Biochemist: The target is adenylate cyclase from Eubacteriales.

Target sequence: MEIERKYLITQPPAGYSSHPYHFIEQGYLSTEPVVRVRREDDVFYLTYKSKGLLEREEYNLPLTRESYEHLIKKADGHILTKRRYLIPLEDSGHLTIELDVFEGRFKGLVLAEVEFPEREEAERFIPPSWFGEDVTFSGDYQNSRLSRLP

Starting nanobody: QVQLVETGGGLVQPGGSLRLSCTASWFVIQFLWLNWVRQAPGKGLEWLSGINHKGTTKYYADSVKGRFTISRDNAKNTLYLQMNSLQPDDTAVYFCAKSIAYGPELKEPSDDDIWGQGTQVTVSS

Computed backbone of the complex, before any changes:
């Protein structure tokens, strides 16, 4: 089960790029339900996600590089690329901000995601001051939706 | 190539109007806050106006408030600046930009910024 909140970021904090990051490339074989293939650095996997905005079931299956390269050619819509920076959320002790800096077609788009162990913690979450609009409940900022934009 | 391209500049008489357009190629603007900035001859960058991704919140520098109107059409991937009551001191190169800096703080390009090449506006009789 994945429980996350998502925010549009217009002014990321100075020094965000000094944090460790993963290079992500991904494409969607299906968007309802989500069936996605993703490269994260040199790790490759297929993901299933159930319907939902705040809370979704998520299952990940490993792929080889060869199988990823085969499957990515079958993706619908746009292939997304981004750098995902991992920034500890101060004061929480256990939460991490995933700061996604998009490349290519979505260059300039920056989103912050925070994953929570429990729904109640997600509902009580007060974001840092540099987080922008809460877009958790907007369908428009899901990666699957972005992949289908013209 | 990811780029912003400004059009609509030119020569206009004092008191005249121009409409600038800024069109994005190879990327979409629908999620971005965007800005208009100008640079007069021999001067630094002057931020003029900003607009949020939905077009519902618009900001203006005092020097252009009431004369300039920012707008956007996300379906056409285009940002606009309607400039009315132009005066000679509005003569400048006009740029559209996506930047981490906002308002008066937008004084120079930074890494990760996206800037157009600019369009010349000249106001003279």
């Amino acid at each position: 089960m994945e429980i996350e909140r998502k925010y549009l970021i217009t002014q990321p904090p100075a020094g965000y790029s000094s944090h460790p990051y993963h290079f992500i490339e991904q494409g969607y074989l299906s968007t309802e339900p989500v069936v996605r293939v993703r490269r994260e650095d040199d790790v490759f996997y297929l993901t299933y996600k159930s319907k939902g905005l705040l809370e979704r079931e998520e299952y990940n299956l490993p792929l080889t590089r060869e199988s990823y390269e085969h499957l990515i050619k079958k993706a619908d819509g746009h292939i997304l690329t981004k750098r995902r920076y991992l920034i500890p959320l101060e004061d929480s002790g256990h939460l991490t901000i995933e700061l996604d800096v998009f490349e290519g077609r979505f260059k300039g788009l920056v989103l912050a995601e925070v994953e929570f162990p429990e729904r109640e913690e997600a509902e009580r979450f007060i974001p840092p001051s540099w987080f922008g609009e809460d877009v958790t409940f907007s369908g428009d900022y899901q990666n699957s939706r972005l992949s289908r934009l013209p | 190539q990811v780029q912003l391209v400004e059009t609509g500049g030119g020569l206009v008489q004092p008191g005249g109007s121009l409409r600038l357009s800024c069109t994005a190629s190879w990327f979409v603007i629908q999620f971005l806050w965007l800005n208009w900035v100008r640079q007069a001859p021999g001067k630094g960058l002057e931020w003029l106006s900003g607009i949020n991704h939905k077009g519902t919140t618009k900001y203006y520098a005092d020097s252009v408030k009431g004369r300039f109107t920012i707008s956007r059409d996300n379906a056409k991937n285009t940002l606009y600046l309607q400039m009315n009551s132009l005066q000679p001191d509005d003569t400048a190169v006009y740029f559209c930009a996506k930047s981490i800096a906002y308002g008066p703080e937008l004084k120079e390009p930074s890494d990760d910024d996206i800037w157009g090449q600019g369009t010349q506006v000249t106001v003279s009789s």

All structures and effects on binding discussed here are inferred by computation, not observed in experiments.

With each chain numbered sequentially, the first round is Phe31→Val in the binder's CDR1. What happens?

Structural biologist: The variant is expected to be a weaker binder. Phe31 sits in a hydrophobic patch formed by the target's Phe106, Leu109, Tyr141, Leu146 and Leu149. Valine is probably too short to span it, and no reliable binding arrangement emerges. The starting nanobody remains the working design.

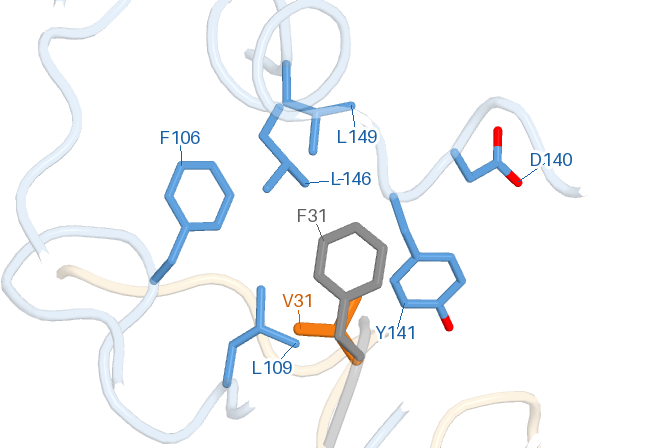
Phe31→Val laid onto the starting pose near target Phe106, Leu109, Tyr141, Leu146 and Leu149, with the old side chain gray, the new one orange and target residues blue. Dashes in these pictures mark polar contacts in a single prediction; only those that persist from model to model count as bonds in the text.

Biochemist: What about Ile100→Pro with Tyr102→Gln, both in CDR3?

Structural biologist: That pair is inferior by the score. Ile100 rests against target Pro12 and hydrogen-bonds through its backbone to target Gln11, which Tyr102 also touches. The variant cannot be placed with confidence. Proline may distort the loop, or the aromatic ring may be missed.

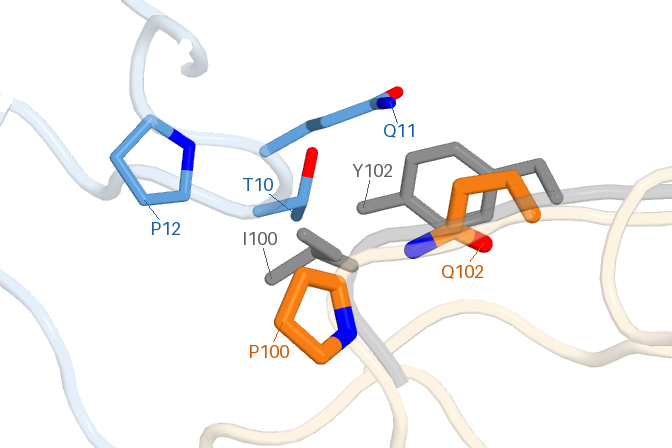
Ile100→Pro and Tyr102→Gln beside target Thr10, Gln11 and Pro12.

Biochemist: And Ile100→Pro with Gly103→Asn, in the same loop?

Structural biologist: A weaker binder is expected again, and its placement is uncertain. Gly103 has no consistent target contact, though its flexibility could matter. The proline shared by both rounds is a natural suspect, but it is never tested alone.

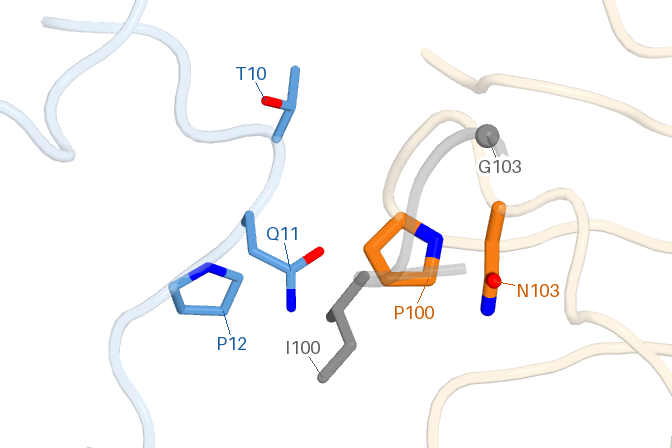
Ile100→Pro and Gly103→Asn near target Thr10, Gln11 and Pro12.

Biochemist: How does Phe31→Leu fare?

Structural biologist: By the score, it is inferior. Leucine is hydrophobic and longer than valine, yet it gives no dependable pose either. This suggests that the patch around target Phe106 and Tyr141 needs the breadth of an aromatic ring as well as a greasy surface.

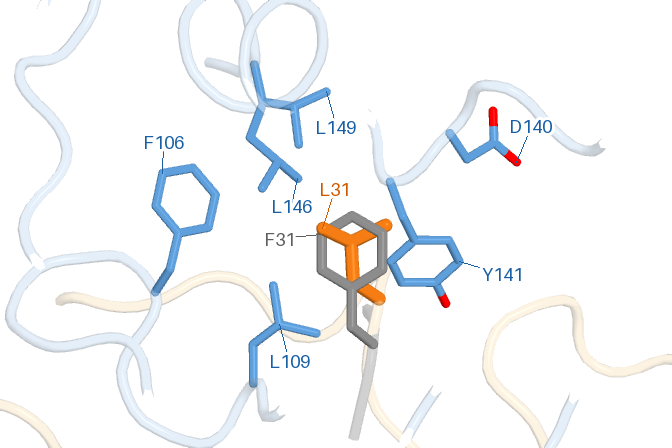
Phe31→Leu among target Phe106, Leu109, Tyr141, Leu146 and Leu149.

Biochemist: The next round combines Phe31→Ser with Ile114→Val in CDR3.

Structural biologist: This is expected to be a weaker binder, so the working design is unchanged. Serine puts a small polar group where the ring met the hydrophobic patch, while valine shortens a side chain lying against target Lys107. The complex is unresolved. The earlier Phe31 mutations make serine the likelier cause, without clearing valine.

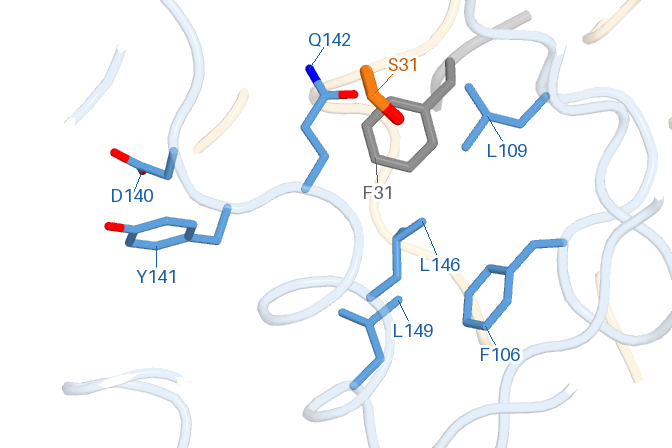
Phe31→Ser with target Phe106, Leu109, Tyr141, Leu146 and Leu149.

Biochemist: What does Tyr102→Phe do?

Structural biologist: It is superior by the score and becomes the working design. Without its hydroxyl, the ring only grazes target Gln11. Two hydrogen bonds also disappear, from binder Lys98 to the backbone of target Gly108, and from the backbone of binder Ile100 to Gln11. The contacts therefore don't explain the gain.

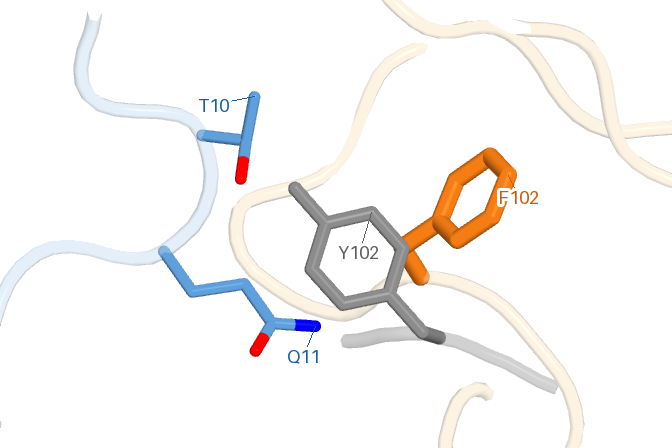
Tyr102→Phe next to target Thr10 and Gln11.

Biochemist: On that background, what about His53→Trp in CDR2?

Structural biologist: The result is expected to be a much weaker binder. In the working design, His53 leans on target Leu8 and hydrogen-bonds to target Glu133 and Tyr141. With tryptophan there is no trustworthy pose, plausibly because its double ring is too bulky for this partly polar site.

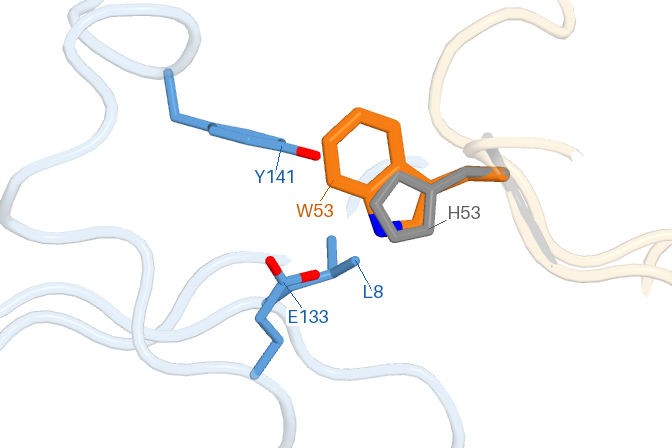
His53→Trp overlaid on the earlier pose, with target Leu8, Glu133 and Tyr141.

Biochemist: And Trp33→Ser in CDR1?

Structural biologist: That is far inferior by the score. Trp33 covers target Thr10, and the serine variant finds no well-defined position. A small hydroxyl side chain probably cannot replace that broad surface, and the tryptophan may also support the binder's own loops.

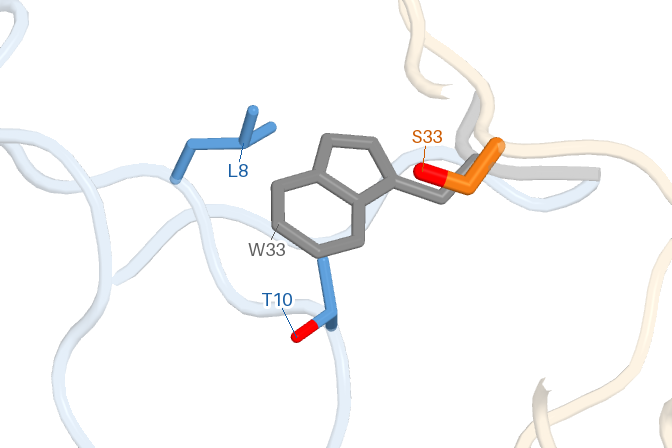
Trp33→Ser beside target Leu8 and Thr10.

Biochemist: What comes of Ala101→Pro in CDR3?

Structural biologist: A stronger binder is expected, and Pro101 joins Phe102 in the working design. Alanine only brushes target Gln11, whereas proline sits against it. The backbone of binder Phe102 gains hydrogen bonds to Gln11 and to the backbone of target Thr10, and the backbone of binder Asp111 gains one to target Lys107. Proline restricts backbone rotation, so it may hold CDR3 in a shape that matches the target loop.

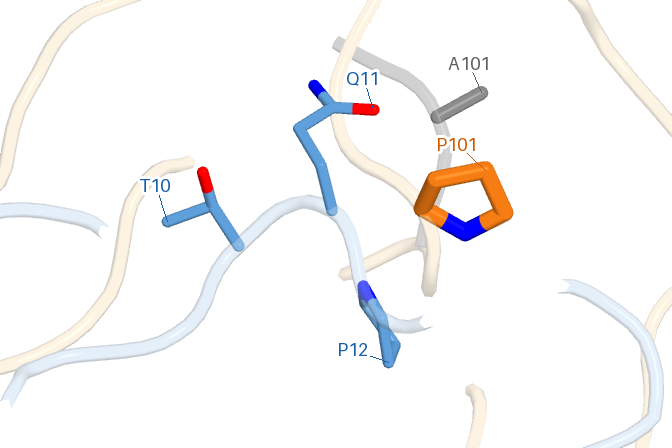
Ala101→Pro alongside target Thr10, Gln11 and Pro12.

Biochemist: How about Phe27→Asn in CDR1 with Asp112→Gln in CDR3?

Structural biologist: Together they are inferior by the score, and by a wide margin. Phe27 lies against target Arg105, while Asp112 makes a hydrogen bond to target Tyr16 and a salt bridge with target Arg83. The variant has no convincing pose. Losing either the ring or the negative charge could be responsible.

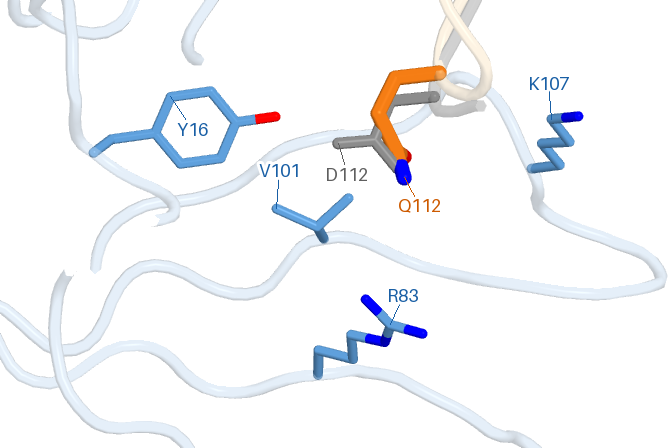
Asp112→Gln near target Tyr16, Arg83, Val101 and Lys107.

Biochemist: Then there is Trp26→Gln in CDR1 with Asp112→Trp.

Structural biologist: That design is expected to be a far weaker binder. Position 26 just skims target Gly104 and Arg105 with either side chain. Trp112 settles against target Pro12 and Val110, giving up aspartate's links to Tyr16 and Arg83. Binder Leu32, His53 and Ile100 also lose their respective contacts with target Leu109, Tyr141 and Pro12. The new packing seems a poor exchange, although the mutation at 26 may contribute.

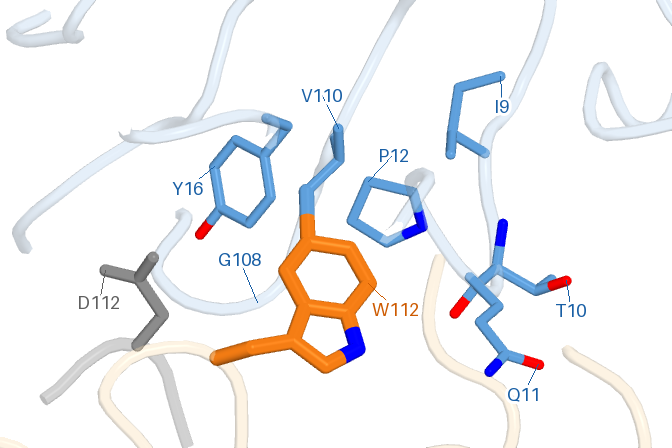
Asp112→Trp with target residues including Pro12, Tyr16 and Val110.

Biochemist: What does Phe102→Tyr give, now that Pro101 is present?

Structural biologist: Restoring the hydroxyl makes the design far inferior by the score, with its placement in doubt. Phe102 bonds to target Thr10 and Gln11 through its backbone, which tyrosine could also do, so the contacts offer no clear reason. The preference does agree with the earlier comparison of these rings.

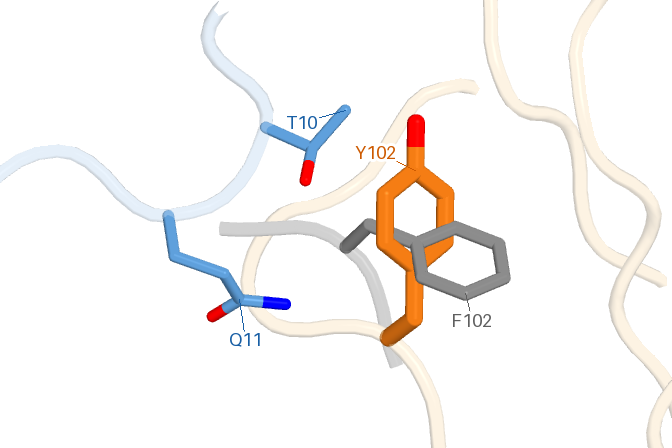
Phe102→Tyr superimposed on the earlier pose, beside target Thr10 and Gln11.

Biochemist: And Trp33→Leu together with Ile114→His?

Structural biologist: A much weaker binder is expected. Leucine offers less surface than tryptophan to target Thr10, and histidine is more polar than the isoleucine beside target Lys107. Either could loosen the packing, but no reliable complex is predicted and their effects cannot be separated.

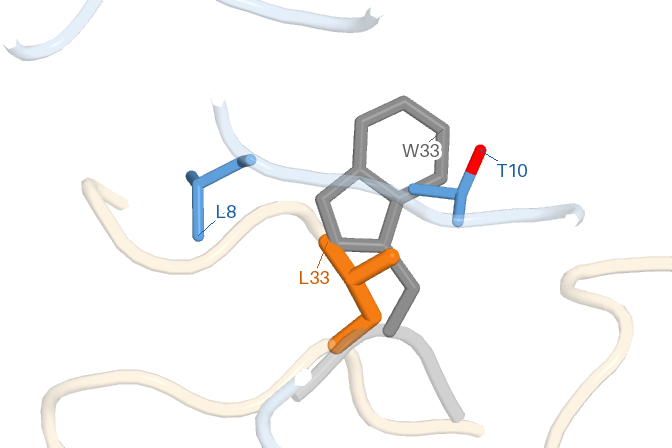
Trp33→Leu near target Leu8 and Thr10.

Biochemist: What is the prediction for Phe31→Lys?

Structural biologist: By the score it is far inferior, and it lacks a settled pose. Taking the ring's place would bring a positive charge among target Phe106, Leu109, Leu146 and Leu149. Those side chains cannot compensate for stripping water from a charge, which probably adds to the cost of losing the ring.

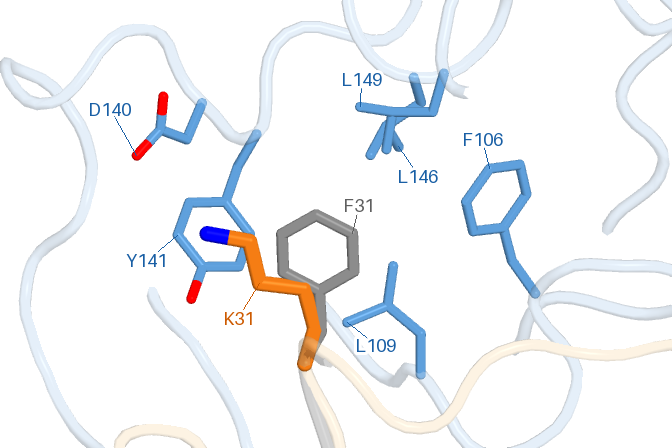
Phe31→Lys laid onto the earlier pose, among target Phe106, Leu109, Tyr141, Leu146 and Leu149.

Biochemist: How does Phe27→Gly compare with the working design?

Structural biologist: It is expected to be a much weaker binder. Glycine removes the ring lying along target Arg105 and makes the backbone more flexible, and the binding geometry becomes uncertain. As a single mutation, it shows that Phe27 matters to the prediction, whether through packing or the shape of CDR1.

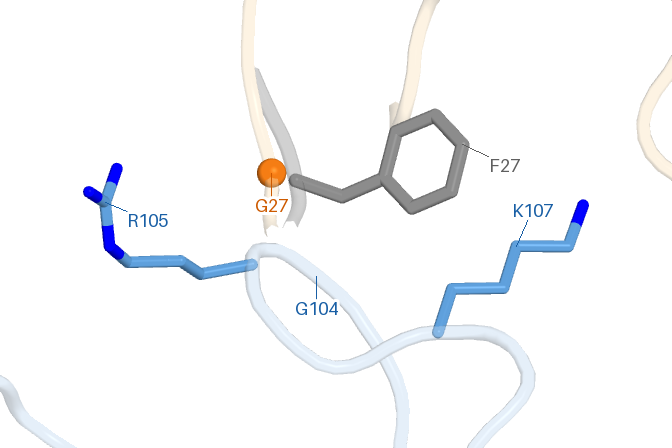
Phe27→Gly beside target Gly104, Arg105 and Lys107.

Biochemist: What about Phe102→Tyr combined with Asp112→Phe?

Structural biologist: The combination is greatly inferior by the score and cannot be positioned reliably. Phenylalanine at 112 has no way to reproduce aspartate's polar bonds to target Tyr16 and Arg83. However, Phe102→Tyr is already very costly alone, so this round says little about position 112.

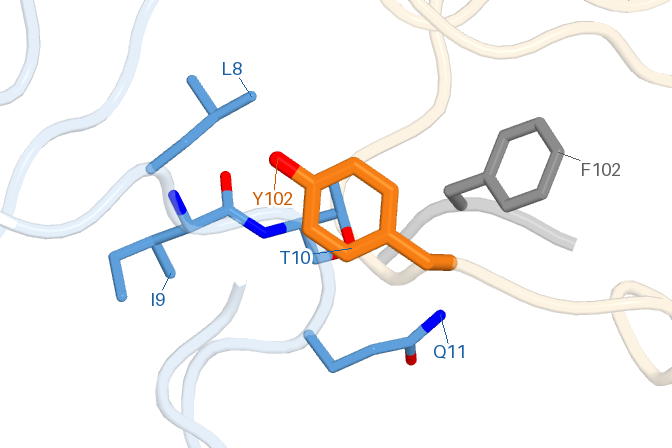
Phe102→Tyr overlaid on the earlier pose, with target Leu8, Ile9, Thr10 and Gln11.

Biochemist: And Ile114→Gln by itself?

Structural biologist: That is expected to be a far weaker binder. Ile114 nestles against target Lys107, while the glutamine variant yields no clear arrangement. Lysine has a long hydrocarbon stem beneath its charged tip, which likely suits a hydrophobic neighbor better than an amide.

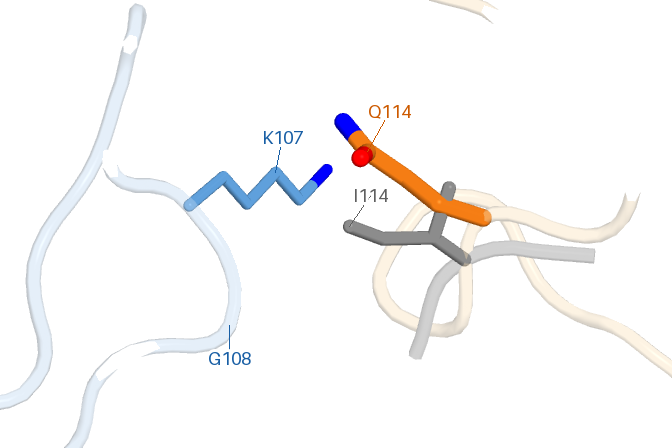
Ile114→Gln next to target Lys107 and Gly108.

Biochemist: What happens with Val28→Ile in CDR1 and His53→Gln in CDR2?

Structural biologist: The pair is superior by the score, and both enter the working design. Like valine, Ile28 touches target Arg105 and Phe106 and forms a backbone-to-backbone hydrogen bond with Arg105. Gln53 keeps the hydrogen bond to target Glu133 but loses histidine's contacts with Leu8 and Tyr141, and binder Lys54 loses its salt bridge with Glu133. These changes don't account for the improvement, and neither mutation can be credited alone.

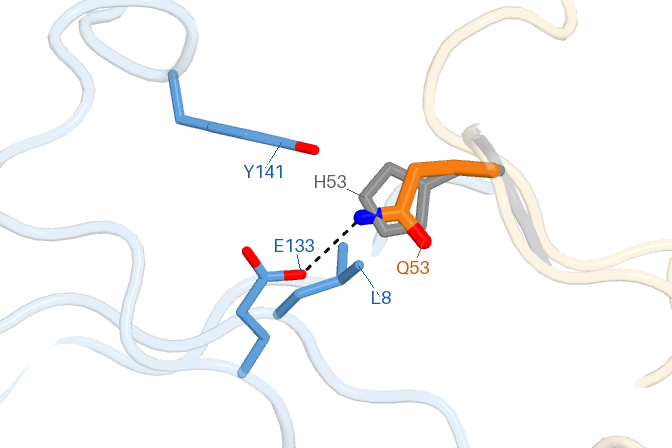
His53→Gln with target Leu8, Glu133 and Tyr141.

Biochemist: Which design is best overall?

Structural biologist: The one carrying Val28→Ile, His53→Gln, Ala101→Pro and Tyr102→Phe. It is expected to be a much stronger binder than the starting nanobody, and its interface is predicted with confidence.

Its sequence is: QVQLVETGGGLVQPGGSLRLSCTASWFIIQFLWLNWVRQAPGKGLEWLSGINQKGTTKYYADSVKGRFTISRDNAKNTLYLQMNSLQPDDTAVYFCAKSIPFGPELKEPSDDDIWGQGTQVTVSS

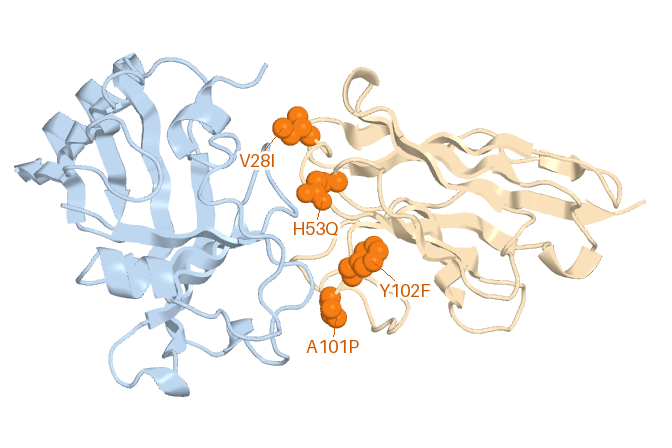
The whole final complex, with the target pale blue, the binder pale orange and the side chains that differ from the start as orange spheres.

Biochemist: So what does this target want from a binder?

Structural biologist: The predictions favor an aromatic CDR1, with Phe31 in the hydrophobic patch of target Phe106, Tyr141, Leu146 and Leu149, Phe27 against target Arg105, and Trp33 over target Thr10. A branched hydrophobic residue fits at 28, where the backbone pairs with the target's. In CDR2, they favor a moderately sized hydrogen-bonding residue at 53 facing target Glu133, with glutamine doing best in the company of Ile28.

In CDR3, they favor proline at 101 and phenylalanine at 102 along target Thr10 and Gln11, and isoleucines at 100 and 114 against target Pro12 and Lys107 respectively. Aspartate at 112 complements target Tyr16 and Arg83, though the evidence for positions 100 and 112 comes only from paired mutations.

The predictions argue against smaller or charged residues at 31, removing the rings at 27 or 33, tryptophan at 53, tyrosine at 102 and glutamine at 114. More tentatively, they also disfavor proline at 100 and giving up the negative charge at 112.